A two-helix minibinder on a CBS domain protein

The surface this binder covers is mostly helical. At one end lies the target's C-terminal helix, with a row of exposed leucines and a valine. Beside it are a shorter, methionine-bearing helix and a glycine-containing loop, and beyond those sits a cluster of arginines. The target is a CBS domain-containing protein from Actinomycetota, and the binder is an 87-residue design with two long helices.

Target sequence: MVLPDDPVRSVAAFDPLTATPHDTLRELCARMTEGGCGFLLVVKPGAPAAVVTERDIVRAIGEGAEIDDVWATDVMTREVLEISADAPISEAARLMMTAGVRHLVVRDDAADTDGAGEEAGDAEGEEAAGERVGVVSIRDILEPLLETVEAALARDS

Starting binder: KKKKKKKRKKKLKKIRKEFREMAEEYLDKMDEFEERKRRARKKKSHKGGDDDDDEEEIIERIKKRFKKFTEKLMEFFDKIFEILDPQ

Predicted complex (target, then binder):
């Protein structure tokens, strides 16, 4: 049961599937299909994260994009806002509505560094790899809240 | 009273339906506005200029046009909180 004051981490997907800026549309589609996921986080060292969705790919194909010649960087959404994993779900929803975006990148700055070789890191990208990153969509918030209302209805029966 | 329970359940079902309908309409309208923003940024990236100010203006227009949705969503959050009243 999800409440509006619960932290975003409770509805975010951490360790999202990723892509590089030069992955082709064909590669993006394959990764989404194999992973069962409708979005990919585009990661480039030293750059803000971006998102590619099934909608982005469908739109590009409808505009005549060739699936082997068009890259993630050509179709991705660059304006992806960030929010803390500790922020309330209601704040995430309001931020998305106010900014006119469908997704937020979730930054979990907890020091537990899930499974990575954290502070021991070799200089070659331990810190540059970023730490725990998630993604949350407006649907990831609205659907669980709706399920919470449905559960309350069942209990009131 | 059975009648009072049934009326409350009917009201909650209506709230659920309205919430679902509002959410779907919001997502449809967001698709339209995301596309508009993308087209505007594409043109300005080629030319440069005051892109930050224009983006804020686009966001303001979205906010104005969707003020009703934002208010409805906040009302639904309040209703969800009341139904689930943790206290």
């Amino acid at each position: 049961m999800v409440l509006p004051d619960d932290p975003v981490r409770s509805v975010a997907a951490f360790d999202p599937l990723t892509a590089t800026p030069h992955d082709t549309l064909r590669e993006l589609c394959a990764r989404m299909t194999e992973g069962g996921c409708g979005f990919l986080l585009v990661v480039k060292p030293g750059a803000p994260a971006a998102v590619v969705t099934e909608r982005d790919i469908v739109r590009a194909i409808g505009e005549g994009a060739e699936i082997d010649d068009v890259w993630a960087t050509d179709v991705m959404t660059r304006e992806v806002l960030e929010i803390s994993a500790d922020a309330p779900i209601s704040e995430a929803a309001r931020l998305m509505m106010t900014a006119g975006v469908r997704h937020l990148v979730v930054r979990d700055d907890a020091a537990d560094t899930d499974g990575a070789g954290e502070e021991a890191g070799d200089a070659e990208g331990e810190e540059a790899a970023g730490e725990r990153v998630g993604v949350v969509s407006i649907r990831d918030i609205l659907e669980p809240l709706l399920e919470t209302v449905e559960a309350a209805l069942a209990r009131d029966s | 009273k059975k009648k009072k329970k049934k009326k409350r359940k009917k009201k909650l079902k209506k709230i659920r339906k309205e919430f679902r309908e509002m959410a779907e309409e919001y997502l449809d309208k967001m698709d339209e506005f995301e596309e508009r923003k993308r087209r505007a940024r594409k043109k300005k990236s080629h030319k440069g200029g005051d892109d930050d100010d224009d983006e804020e203006e686009i966001i303001e227009r979205i906010k104005k046009r969707f003020k009703k949705f934002t208010e409805k969503l906040m009302e639904f959050f309040d209703k969800i909180f009341e139904i689930l009243d943790p206290q």

All structures here are computed, and every effect on binding comes from a model's assessment of the interface, with nothing measured. Each mutant is compared with the template, meaning the best design so far. Substitutions are always in the binder.

The first mutant combines L12F, R38N and R41G, and is predicted to be harmful. In the template, the binder's L12 rests on target L153, its R41 forms a salt bridge with target E79, and its R38 sits near the like-charged target R59. The mutant cannot be placed reliably, so its contacts are unknown. Losing the salt bridge or putting a flexible glycine in a helix could each be costly, but the three changes cannot be separated.

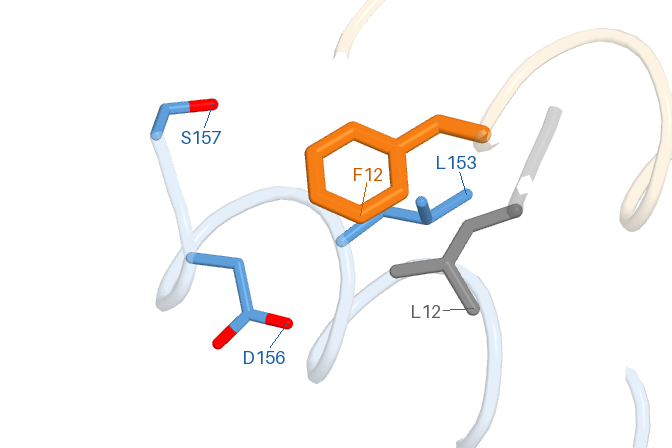
L12F near target L153, D156 and S157, with the mutant overlaid on the template's pose, the old side chain in gray, the new one in orange and target residues in blue. Here and below, any dashes link polar atoms that lie close in one sampled model; the discussion ignores those that don't recur across predictions.

F19D with L73I is also predicted to be harmful. The binder's F19, on its first helix, lies against target L142 and L146, while L73, on its second, meets target M97. The model gives no dependable arrangement for the mutant. A charged aspartate is a poor match for two leucines, which makes it the likelier culprit, though L73I may contribute.

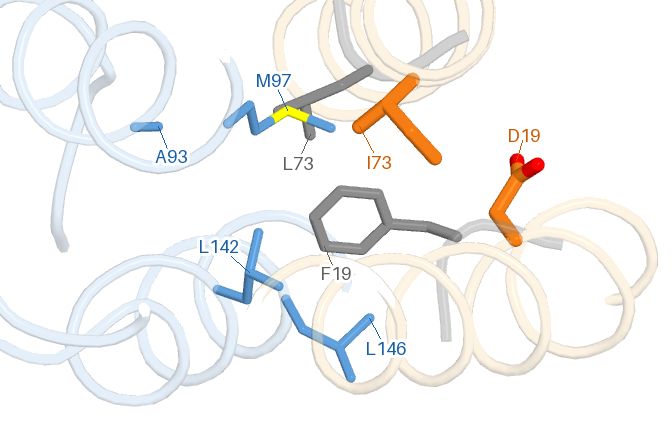
F19D and L73I overlaid on the template's pose, with target A93, M97, L142 and L146.

Changing L12Y, Y26K and F77L together is predicted to be harmful. Besides altering the contact with target L153, this replaces two aromatic side chains. The binder's Y26 leans on target M97 and hydrogen bonds to its backbone, and F77 reaches target P4, S90, A93 and L145. Lysine and leucine may cover these surfaces less well, but the mutant's position is too uncertain to tell.

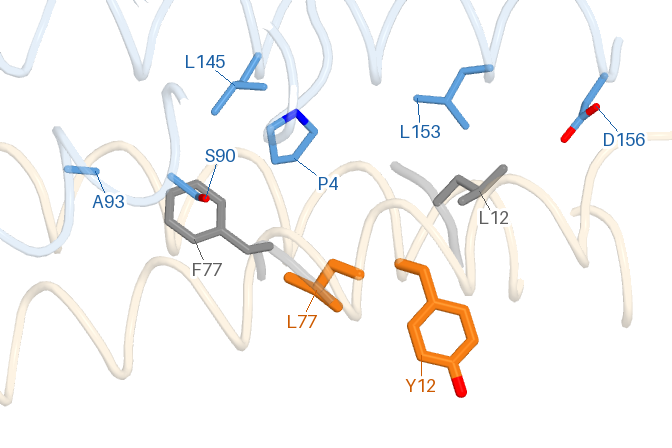
F77L and L12Y overlaid on the template's pose, with target P4, S90, A93, L145, L153 and D156.

The pair D31H and F77I is likewise predicted to be harmful, and again the docking is uncertain. The binder's D31 forms salt bridges with target R55 and R102, which a mostly neutral histidine would not be expected to keep. Isoleucine at 77 is shorter than phenylalanine and branches near the backbone. Either change could account for the loss.

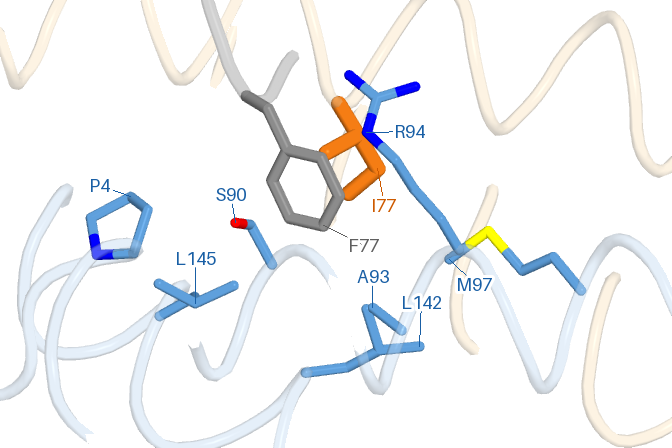
F77I with target P4, S90, A93, R94, M97, L142 and L145.

R8V with L73F is predicted to be harmless, leaving things about level. Valine gives up the salt bridge from binder R8 to target D156 and only grazes that residue. The larger F73 keeps target M97 and also reaches L142. Elsewhere, binder F81 gains target S90 while binder I80 leaves target P4 and V149. Gains and losses may cancel, and the starting design remains the template.

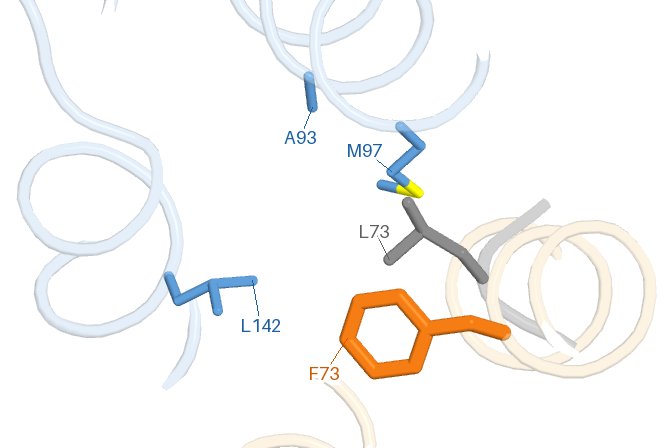
L73F with target A93, M97 and L142.

On its own, R16V is predicted to be harmless, though with some doubt. The binder's R16 stretches across target L146, E150 and L153, and valine is much shorter. The mutant rates about the same as the template yet cannot be positioned with confidence, so contacts do not explain the result. It is not kept.

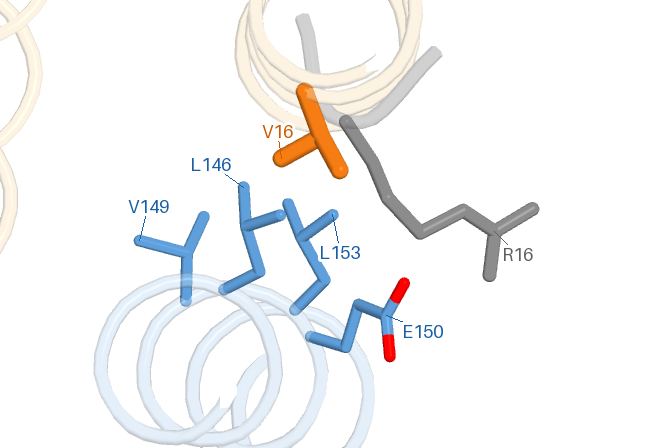
R16V with target L146, V149, E150 and L153.

The single substitution M30L is predicted to be helpful. Methionine at this first-helix position touches G100 and V101 in the target's loop, whereas leucine touches G100 and R102. The second helix adjusts too: binder F77 gains target M97, D78 forms a salt bridge with target R94, and F81 meets target S90, while I80 loses target P4 and V149. The more compact, less flexible leucine may let both helices settle better. This mutant becomes the template.

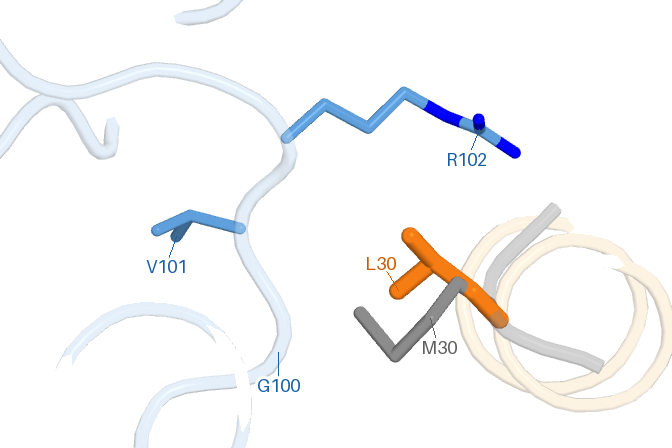
M30L with target G100, V101 and R102.

Adding L27D, K37F and F66H to it is predicted to be harmful. In the template, binder L27 just brushes target R102 and I138, K37 forms a salt bridge with target E79, and F66 covers target G100. No reliable complex emerges for the mutant. It removes a charge pair and makes two hydrophobic positions polar, and any of these changes might be responsible.

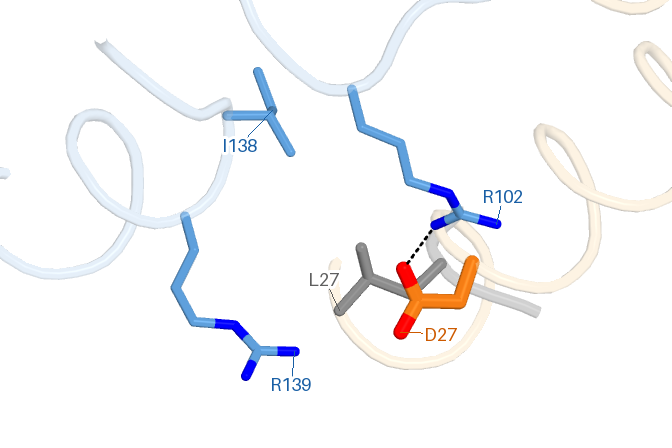
L27D with target R102, I138 and R139.

For R16K, R38H and M74I, the combined change is predicted to be harmless. Lysine at binder position 16 contacts target V149 and E150, where arginine contacted E150 and L153. Histidine at 38 stays against target R59 and adds a hydrogen bond to target E63. Isoleucine at 74 sits on target R94 and M97, where methionine only skimmed R94 and T98. These plausible contacts bring no net gain, and the template stays.

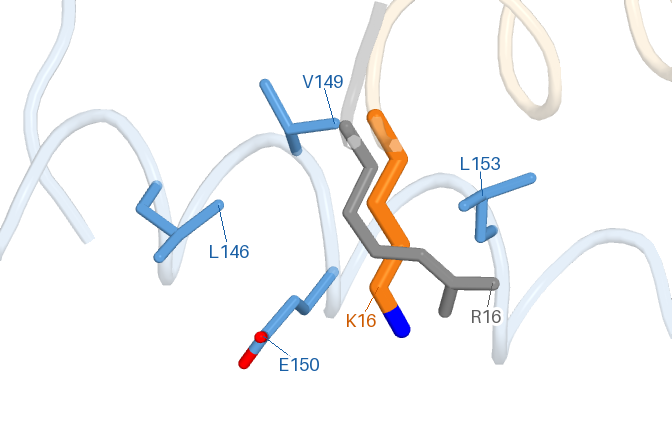
R16K with target L146, V149, E150 and L153.

L30A with E34R is predicted to be very harmful, and the model cannot settle on a placement. Both positions face target R102: binder L30 lies against it and G100, and binder E34 forms a salt bridge with it. Alanine removes most of the hydrophobic side chain, while arginine turns an attraction into a likely repulsion. Their shares are unknown, but together they suggest that this patch matters a great deal.

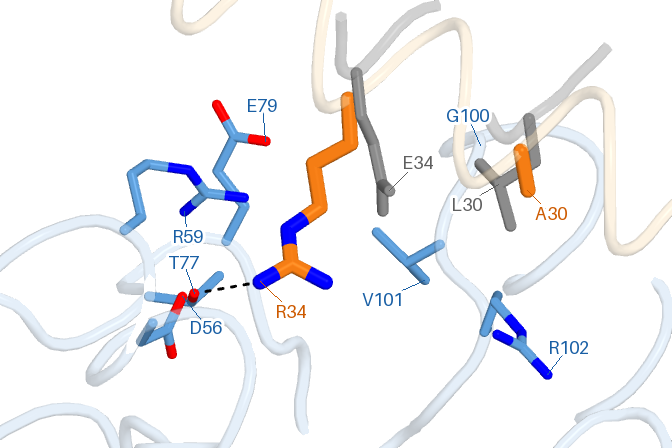
E34R and L30A with target D56, R59, T77, E79, G100, V101 and R102.

Tested alone, R38H is predicted to be harmless. As before, histidine relieves the like-charge pairing with target R59, keeps touching it, and hydrogen bonds to target E63. Binder R16 also picks up target V149. The lack of improvement suggests that these exchanges at the edge of the interface count for little, and the substitution is left behind.

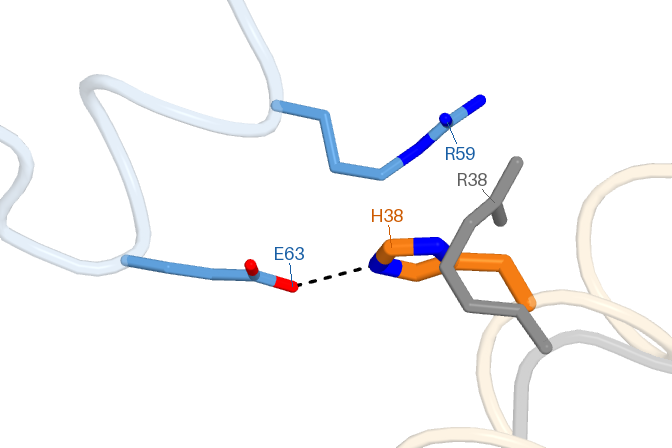
R38H with target R59 and E63.

A mutant carrying L12I, D78S and F81E is also predicted to be harmless. Isoleucine meets target A152 and L153 just as leucine does. Serine loses the salt bridge to target R94. Glutamate keeps phenylalanine's contact with target P4, but drops S90 and comes close to the negative target D5. Meanwhile, binder F77 shifts from target M97 and L142 toward P4 and S90, which may compensate. The template is unchanged.

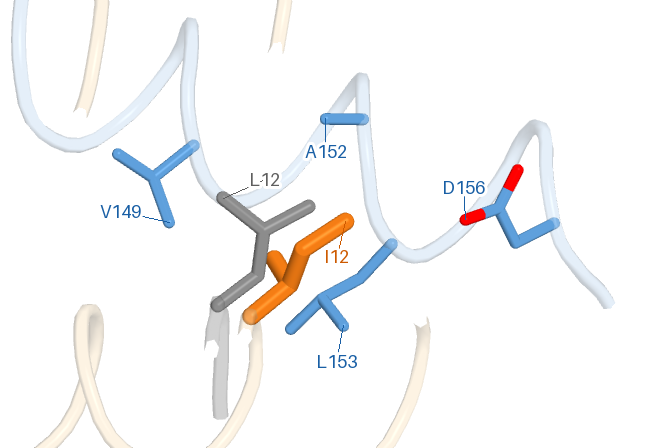
L12I with target V149, A152, L153 and D156.

By itself, F19A is predicted to be harmful. In the template, this binder phenylalanine spans target L142, L145 and L146, and without it the binder has no well-defined position. Since alanine suits a helix and adds no charge, the likely cause is lost hydrophobic bulk. That also fits the earlier result with aspartate here.

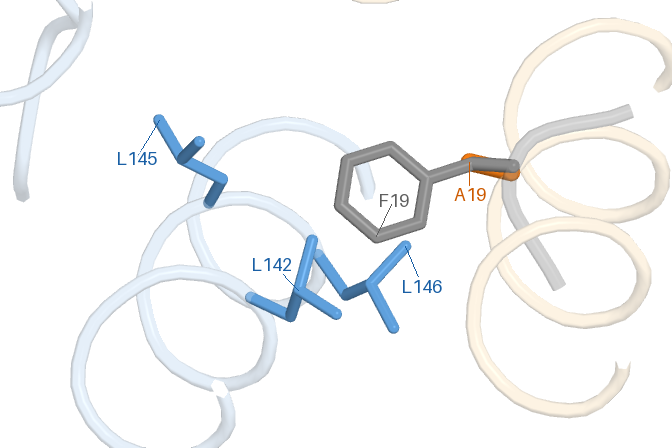
F19A with target L142, L145 and L146.

K9R together with L73F is predicted to be very helpful. Lysine at binder position 9 touches only target D156, while arginine lies along L153, D156 and S157 and hydrogen bonds to the L153 backbone. F73 has no steady target contact this time, although leucine met target M97. Elsewhere, binder Y26 regains its hydrogen bond to the M97 backbone and I80 meets target L145, while binder R20 loses its salt bridge to target E150. Arginine's reach is an appealing explanation, but F73 could act by changing how the binder's helices fit together, and neither is tested alone. Both enter the template.

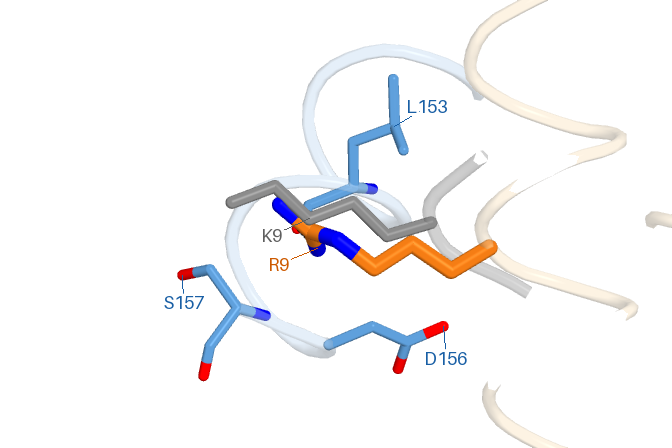
K9R with target L153, D156 and S157.

The combination of A23E, L27F and D85R is predicted to be helpful. Binder A23 hardly reaches target L142, whereas glutamate rests on it and forms a salt bridge with target R139. Phenylalanine at 27 lies against target I138, R139 and L142, where leucine made only glancing contacts. Near the binder's C-terminus, arginine at 85 turns a like-charge encounter with target D5 into a salt bridge. The bridge from binder R8 to target D156 is lost. Each substitution looks chemically suitable, but the credit is shared, and all three are kept.

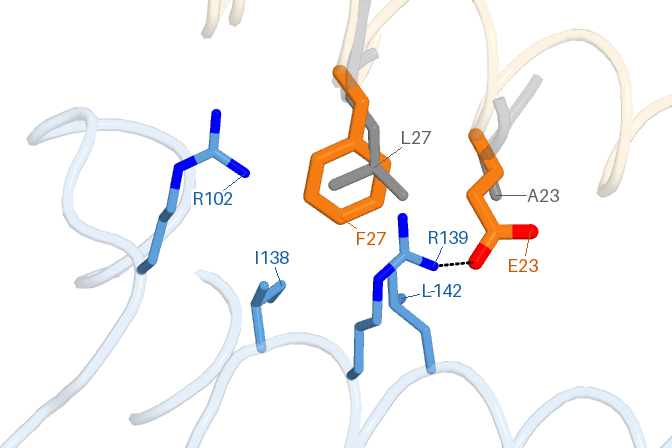
L27F and A23E with target R102, I138, R139 and L142.

The best design therefore carries K9R, A23E, L27F, M30L, L73F and D85R. It has a confidently modelled interface and is predicted to bind far better than the starting design.

Final binder: KKKKKKKRRKKLKKIRKEFREMEEEYFDKLDEFEERKRRARKKKSHKGGDDDDDEEEIIERIKKRFKKFTEKFMEFFDKIFEILRPQ

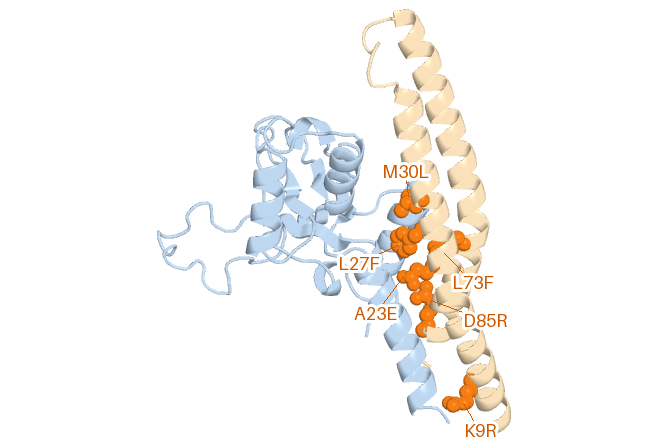
The whole final complex, with the target in pale blue, the binder in pale orange and side chains that differ from the start as orange spheres.

Against this target, the predictions favor a hydrophobic center flanked by matched charges. The clearest single-position evidence is for a large hydrophobic residue at binder position 19, over the target's leucines, and for leucine over methionine at 30, beside target G100 and R102. Evidence from combined substitutions supports aromatics at binder positions 26, 27, 66 and 77, covering target M97, G100, I138, L142 and L145, along with the pairing of R9 and F73.

Around that center, the predictions favor acidic binder residues at 23, 31 and 34, facing target R139, R55 and R102, and basic ones at 37 and 85, facing target E79 and D5. Binder positions 8, 16, 38, 74, 78 and 81 appear more forgiving, and 12 accepts leucine or isoleucine. The changes to avoid are shrinking the central hydrophobic side chains, making them polar, and pointing a positive charge at target R102.